The target is a bacterial phage-related protein.

Target sequence: MSDKPIQWIGTSKEDLKNFPEDAKYKIGGQLRLIQQGKQPIDFKPMPVIGKGAEEIRIETGDSYRVFYVARFPESVYILHAFEKKPQKRILS

Starting minibinder sequence: QEEEEEEEEENEFSKEQREEAKEDLQEALESLEIMRKNGTISAKVAEELISIVFRLIIAVMNAY

Predicted structure:
Amino acid sequence: MSDKPIQWIGTSKEDLKNFPEDAKYKIGGQLRLIQQGKQPIDFKPMPVIGKGAEEIRIETGDSYRVFYVARFPESVYILHAFEKKPQKRILS
Amino acid sequence: QEEEEEEEEENEFSKEQREEAKEDLQEALESLEIMRKNGTISAKVAEELISIVFRLIIAVMNAY
């Protein structure tokens, strides 16, 4: 069984490398599922952006998002990865 | 560089955050064009990915 390779687009690989280790570990696990043609655990289709555009959502203590397209047979394309900064309405 | 800055509006980025995301996504567009021209990806794949990235830039810039 062969897994699809990953094509890192733009700065996505470098951005992900700058995430904390626990985030990188969880993202790596989800990417392996996607490479195997499986659904990641927590993903969101984004049809307004385009057919097959999806984001995976990774929660550690902070929130991370990875946008990708996996509908092509030759590769999984990682388009953008970033930390989603929460609304900091902490009132305690 | 943490979130010691405080609140951002819900689901909206500051102007600076939107510009940073735009710059990163513009680099993605440039990479896709290079890959299309040198044959690393087919023109069809490049066109579709470029369209997706372009729409992502618009979404970020429109204060999502």
């Amino acid at each position: 069984m062969s897994d699809k390779p990953i094509q890192w687009i733009g700065t996505s690989k470098e951005d992900l490398k700058n995430f904390p280790e626990d985030a990188k570990y969880k993202i790596g696990g989800q990417l392996r599922l996607i490479q195997q043609g499986k659904q990641p655990i927590d993903f969101k289709p984004m049809p307004v952006i385009g057919k097959g555009a999806e984001e995976i959502r990774i929660e550690t203590g902070d929130s991370y998002r990875v946008f990708y397209v996996a509908r092509f047979p030759e590769s999984v394309y990682i388009l953008h990865a970033f930390e989603k900064k929460p609304q900091k309405r902490i009132l305690s | 560089q943490e979130e010691e800055e405080e609140e951002e509006e819900e689901n909206e980025f500051s102007k600076e955050q939107r510009e940073e995301a735009k710059e990163d996504l513009q680099e993605a567009l440039e990479s896709l064009e290079i890959m299309r021209k040198n044959g690393t990806i087919s023109a069809k794949v490049a066109e579709e990915l470029i369209s997706i990235v372009f729409r992502l830039i618009i979404a970020v810039m429109n204060a999502y």

All structures and binding effects described here came from computation rather than measurement.

The first variant was E8H+E27Q+L32Y. Binder E8 had no steady partner, while on helix 2, E27 lay against target T11 and L32 against target I9. The predicted effect was strongly negative, and the starting design remained the incumbent. The variant could not be placed on the target with confidence, so its contacts were unknown. A bulky, polar tyrosine may have fitted poorly beside I9, but any of the edits could have contributed.

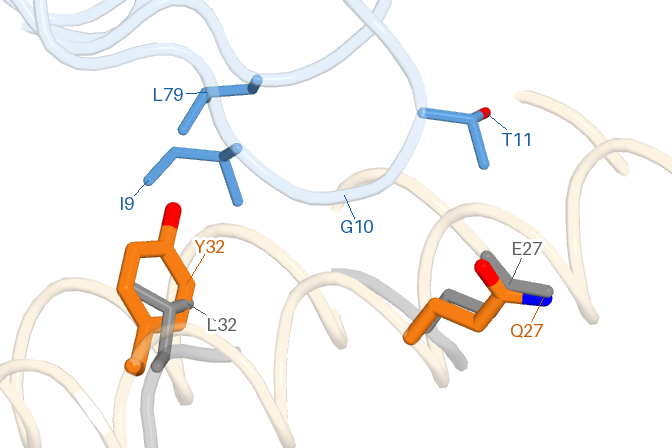
L32Y and E27Q are shown near target I9, G10, T11 and L79, with old side chains gray, new ones orange and target residues blue. In every panel, a dashed line is a polar contact in that particular model; the text counts only contacts that most of the models share.

V45I changed a helix 3 valine that rested on target F72 and Y77. The predicted effect was neutral, and valine stayed. Isoleucine met the same rings, suggesting that the site had room for an extra methylene group but gained little from it.

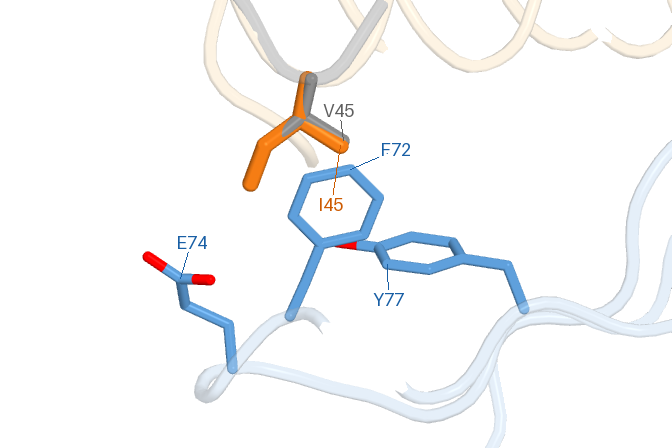
V45I is shown beside target F72, E74 and Y77.

E7K+V45K+E48D altered the same valine, along with E7, which had no stable contact, and E48, which formed a salt bridge with target R71 and leaned on F72. It was predicted to destabilize the complex severely. K7 found no partner, and K45 kept the aromatic contacts while pairing with target E74. The shorter D48 still touched F72 but lost R71, and binder E27 and I52 also lost their packing. The new ion pair probably could not repay these losses and the cost of placing a charge against aromatic rings.

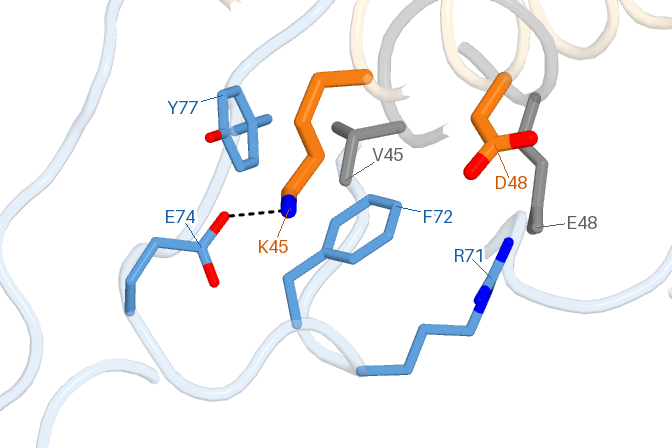
V45K and E48D are shown with target R71, F72, E74 and Y77.

In E8Y+A21V+L49M, binder E8 had been free of the target, A21 had grazed target H80, and L49 had sat among target V69, F72 and Y77. Predicted stability hardly moved, so the edits were not kept. Y8 made no steady contact, V21 packed against H80 and F82, and M49 additionally reached target L79. Binder Q17 gained a hydrogen bond to the target backbone at E83, while binder I52 slipped off target I49. Gains and losses may have cancelled.

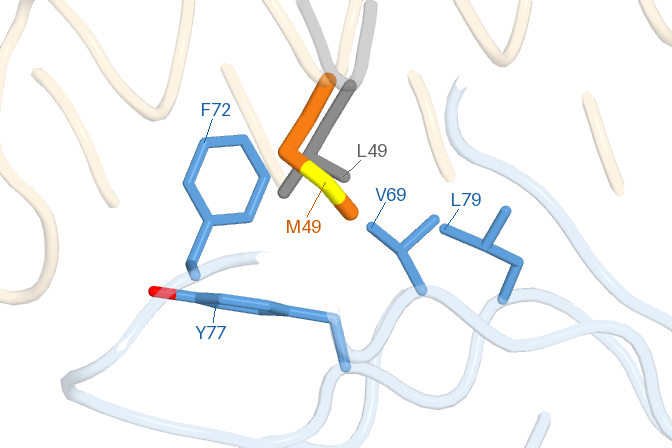
L49M is shown among target V69, F72, Y77 and L79.

Y64M replaced the binder's C-terminal tyrosine, which had no lasting contact with the target. The predicted effect was negligible, and the incumbent stood. Methionine was equally unengaged in this model.

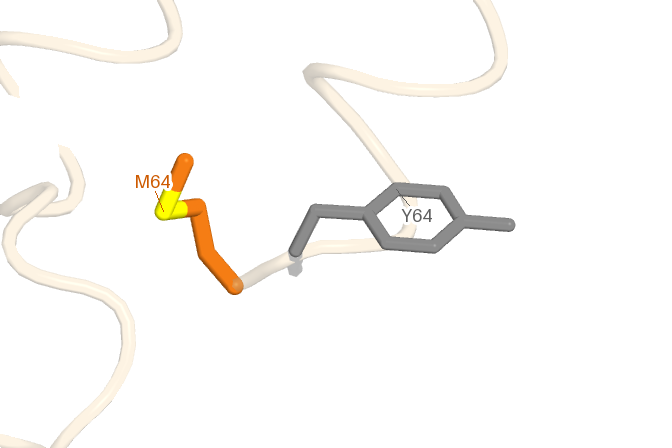
Y64M is shown with the old binder laid onto the new pose and no target residue near enough to draw.

I52W enlarged a helix 3 residue that packed against target I49. The edit was predicted to destabilize the complex. Tryptophan retained that contact and reached target V69, and binder A28 settled against target I9. The added contacts did not explain the result, although a rigid indole may have been too large to sit comfortably between the helix and the target.

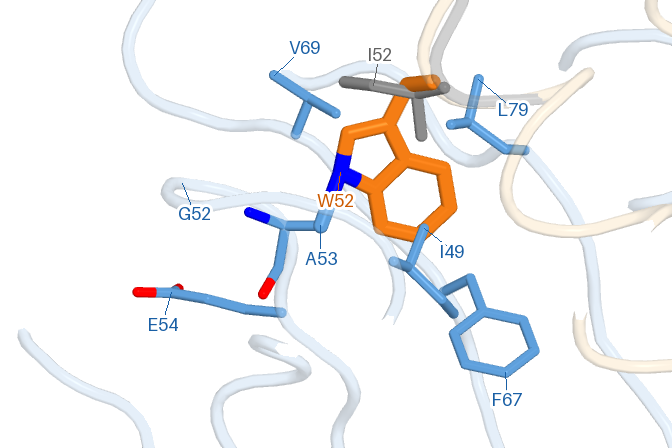
W52 from I52W is shown with the old side chain and target residues including I49, F67, V69 and L79.

A21N+E27I+Y64M combined the C-terminal edit with changes on helix 2, where A21 had only brushed target H80 and E27 had lain on target T11. The predicted effect was positive, and this became the incumbent. N21 hydrogen-bonded to H80 and packed against both H80 and F82. I27 covered target G10 as well as T11, while M64 stayed unengaged and binder I52 lost its contact with target I49. Since Y64M alone had been neutral, the gain probably came from helix 2, through a polar partner for the histidine, a nonpolar cover for the loop, or both.

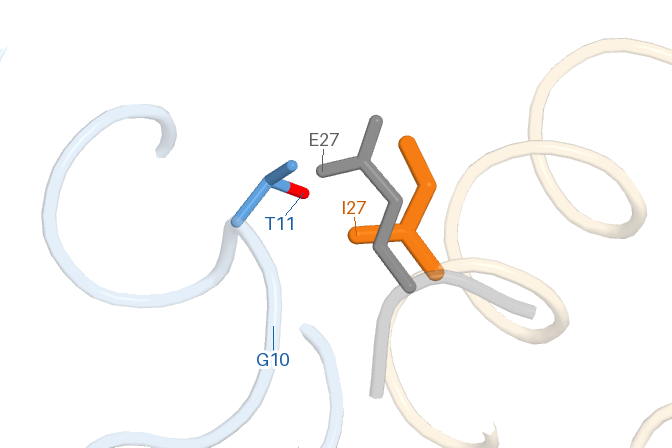
E27I is shown against target G10 and T11.

E6R reversed a charge on helix 1, at a position with no steady target contact. It was predicted to leave stability essentially unchanged and was dropped. The arginine found no partner either.

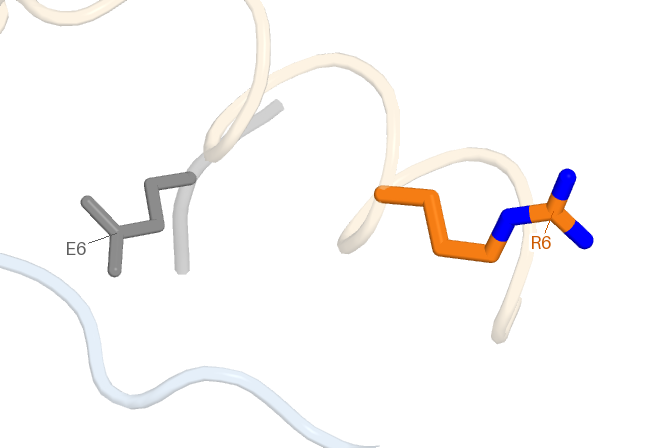
E6R is shown with the old binder superposed on the new pose and no target residue within drawing range.

Next came F13M+D24K+A59E. Binder F13, in the loop after helix 1, had skimmed target K84 and Q87. D24 had touched target H80 while lying close to the like-charged target D15, and A59 had just reached target I49. Together the edits were predicted to stabilize the complex, and all were carried forward. K24 formed a salt bridge with D15 and kept the H80 contact. M13 packed on target F82 and K84, E59 lightly touched target V48 and I49, and binder I52 regained its packing. Turning a repulsion into an ion pair was the most obvious explanation, although D24K was never tested alone.

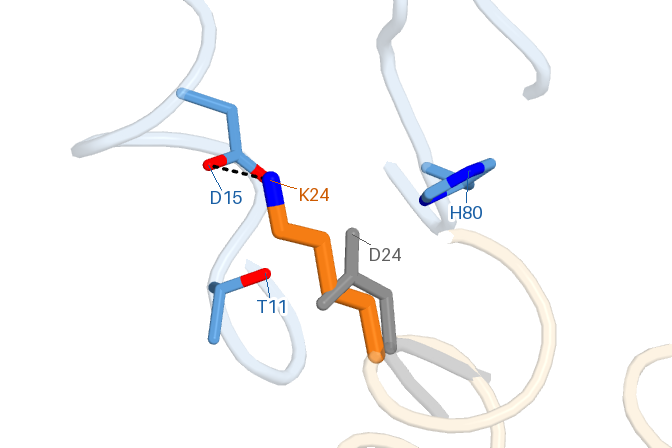
D24K is shown with target T11, D15 and H80.

S31A+L49E+L56T changed binder S31, which grazed target G10, and a pair of helix 3 leucines. L49 had packed on target V69, F72 and Y77, and L56 on target I49 and F67. The predicted effect was sharply negative, with no reliable binding arrangement to inspect. Burying a carboxylate at position 49 was probably costly, given that nonpolar methionine had been tolerated there, and the smaller threonine at 56 may have weakened the same hydrophobic face.

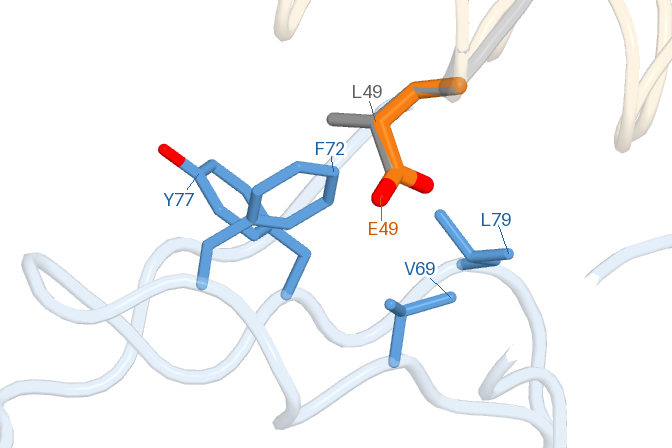
L49E is shown near target V69, F72, Y77 and L79, with the variant laid onto the earlier design's pose.

E12R changed a binder loop residue that made glancing contact with target P86 and Q87. This edit was predicted to stabilize the complex and gave a new incumbent. R12 itself only brushed target K85 and Q87, but binder E10 gained a salt bridge with target R89, S14 packed against Q87, and E59 against target V48. The benefit therefore seemed indirect. Arginine may have helped position this very acidic stretch of the binder against the target's basic tail.

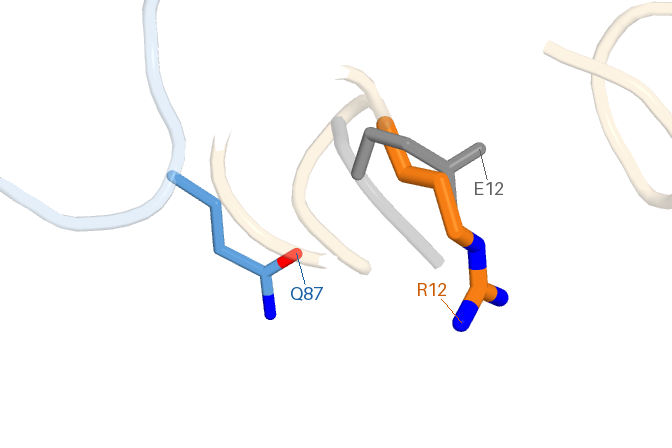
E12R is shown beside target Q87.

E9D+R12K+A28D edited residues that all touched the target lightly: binder E9 at Q87 and K88, R12 at K85 and Q87, and A28 at I9, G10 and L79. The predicted effect was negative. D9 and K12 remained peripheral, D28 pressed against target I9, and binder K24 picked up target T11. Binder M64, which in the incumbent had come to rest on target M46 and F67, lost those contacts. An aspartate in largely nonpolar surroundings was a plausible liability, though giving up the arginine may also have mattered.

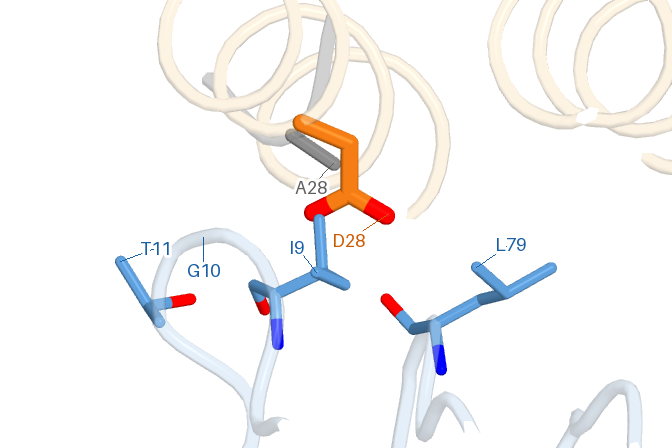
A28D is shown with target I9, G10, T11 and L79.

In R12S+L25M+L56R, the loop arginine was replaced along with L25, which lay on target H80, and L56, which lay on target I49 and F67. The combination was predicted to destabilize the complex. S12 stayed marginal, M25 kept H80, and R56 held the leucine's contacts while forming a salt bridge with target E55. Some packing was gained elsewhere, but binder N21 lost its hydrogen bond to H80, and binder E10 and S14 let go of the target's tail. Those losses, or a charge on the hydrophobic face, may have outweighed the new ion pair.

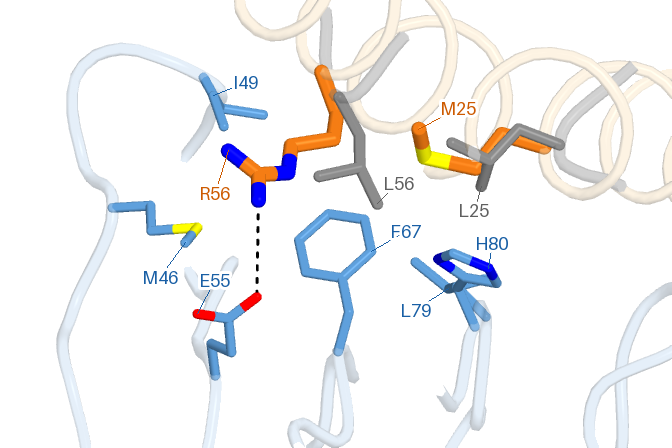
L56R and L25M are shown with target residues including I49, E55, F67 and H80.

M35R replaced a helix 2 methionine that packed against target Q7 and I9. Its predicted effect was negative. Arginine kept the I9 contact and hydrogen-bonded to target Q7 and the backbone of W8. Farther away, however, binder E10, S14 and Q17 lost interactions with target R89, Q87 and the K85 backbone, respectively. Satisfying the arginine may have shifted the binder at the expense of its grip on the tail.

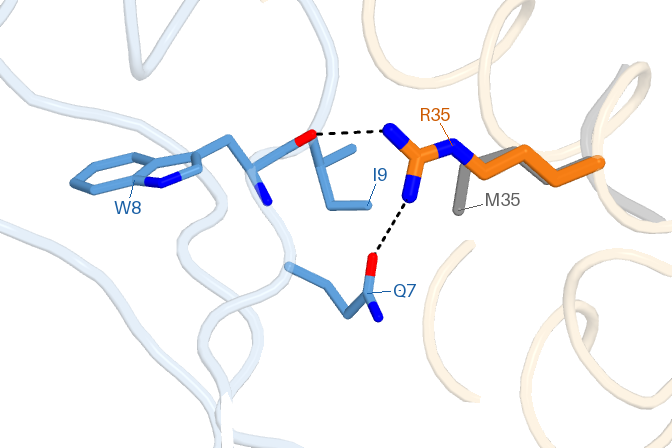
M35R is shown beside target Q7, W8 and I9.

E7V+M35R+E59Y paired that edit with changes at the unengaged E7 and at E59, which rested on target V48 and I49. This variant was predicted to destabilize the complex. V7 touched nothing steadily, and R35 made the same hydrogen bonds as before. Y59 extended to target M46, while binder M64 lost M46 and F67, and S14 lost target Q87. The tyrosine may have displaced the methionine, but M35R alone could have accounted for the decline.

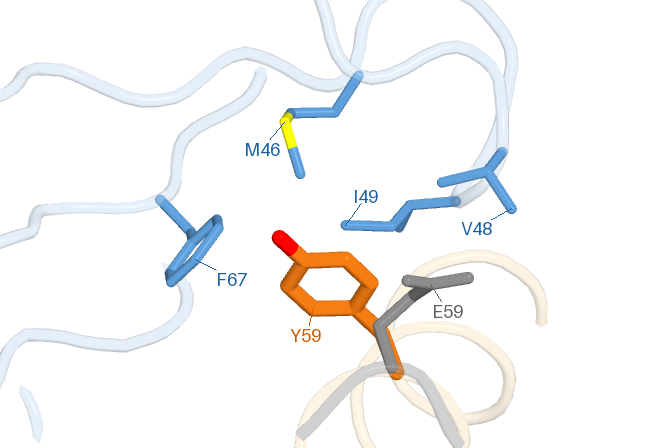
E59Y is shown with target M46, V48, I49 and F67.

In S31D+V45I+E59Y, binder S31 had skimmed target G10, V45 had met target F72 and Y77, and E59 had lain on target V48 and I49. The predicted effect was negative. D31 packed on G10 and hydrogen-bonded to its backbone, and I45 added target E74. Y59 now packed only on target M46, and binder M64 again lost its contacts. As V45I had been neutral alone, the likelier causes were competition between Y59 and M64 or the cost of desolvating D31.

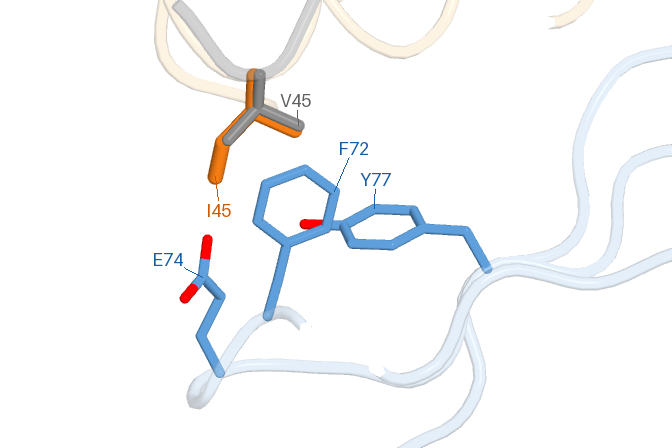
V45I is shown in this variant with target F72, E74 and Y77.

E9Y+E10L+R12M removed charges facing the target's tail, where binder E9 and R12 had made light contacts and E10 had paired with target R89. It was predicted to destabilize the complex. Y9 packed on target K84, L10 scarcely reached that lysine, and M12 packed on target K88. The salt bridge was gone, and hydrophobic side chains were probably a poor match for such a basic, exposed segment.

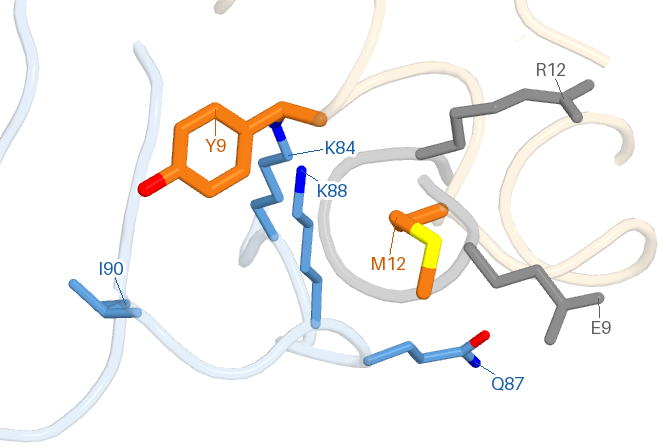
E9Y and R12M are shown near target K84, Q87, K88 and I90, with the old binder laid onto the new pose.

Q17N+K24N+M64Y came next. Binder Q17 had hydrogen-bonded to the target backbone at E83 and K85, K24 had paired with target D15 and touched H80, and M64 had packed on target M46 and F67. The predicted effect was negative. N17 lost the backbone bonds, and N24 exchanged the salt bridge for a hydrogen bond to D15 and packing on target T11. Y64 left its patch and only grazed target K84 and Q87, while binder E10 and S14 lost their tail contacts. The asparagines were probably too short to substitute fully, and N24 also lacked the complementary charge.

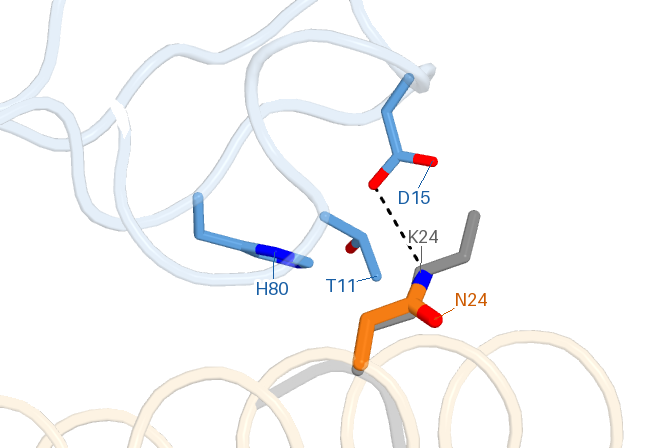
K24N is shown with target T11, D15 and H80.

E9D+V45I+R55K made conservative changes to binder E9, which brushed target Q87 and K88, V45, which met target F72 and Y77, and R55, which lay along target I49. Predicted stability was about the same, and the incumbent was retained. I45 and K55 preserved the old packing, whereas D9 lost touch with the target. Binder L49 came off target F72, and the salt bridge from binder E10 to target R89 disappeared, suggesting that neither contact was essential.

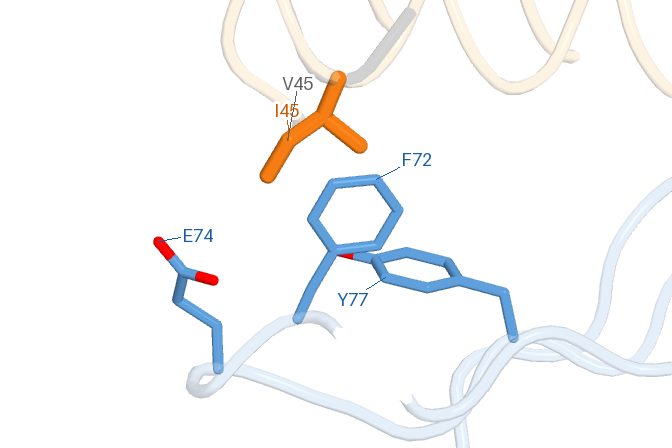
V45I is shown here alongside target F72, E74 and Y77.

The best design overall was the incumbent established by E12R, carrying E12R+F13M+A21N+D24K+E27I+A59E+Y64M. Relative to the start, its predicted effect on binding was strongly positive, and its interface was modelled with confidence.

Final sequence: QEEEEEEEEENRMSKEQREENKEKLQIALESLEIMRKNGTISAKVAEELISIVFRLIIEVMNAM

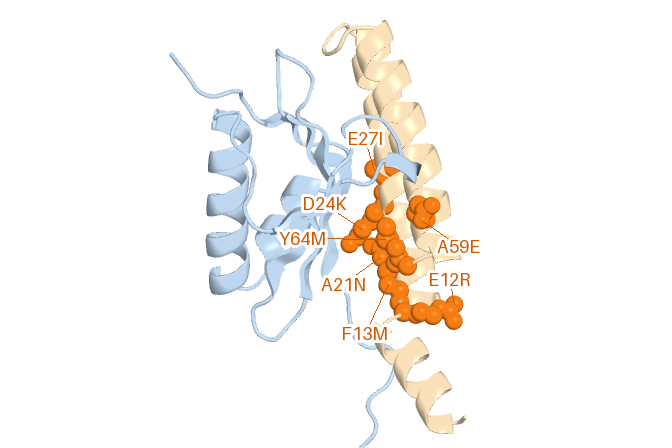
The whole final complex is shown with the target pale blue, the binder pale orange and side chains that differ from the start as orange spheres.

The predictions favored a hydrophobic face on helix 3, with binder V45, L49, I52, V53 and L56, assisted by I41, covering target I49, F67, V69, F72, Y77 and L79. Medium-sized nonpolar side chains suited this face, with E48 at its edge reaching target R71 and M64 resting on target M46 and F67. On helix 2, they favored nonpolar I27, L32 and M35 along the target segment from Q7 to T11, with a small residue at 28. The polar positions were best served by N21 for target H80, lysine at 24 for target D15, and a glutamine at 17 long enough to reach the target backbone. Near the basic tail, the preferred arrangement was R12, packing from M13 and S14, and an acidic residue at 10. Several of these preferences rested on combined edits and were correspondingly less certain.

The models argued against tryptophan at 52 and arginine at 35. More tentatively, they disfavored charges at 28, 45, 49 or 56, an acid facing target D15, tyrosine at 59, and a hydrophobic stretch opposite the tail. New hydrogen bonds or salt bridges did not ensure a predicted gain, particularly when established contacts were lost elsewhere.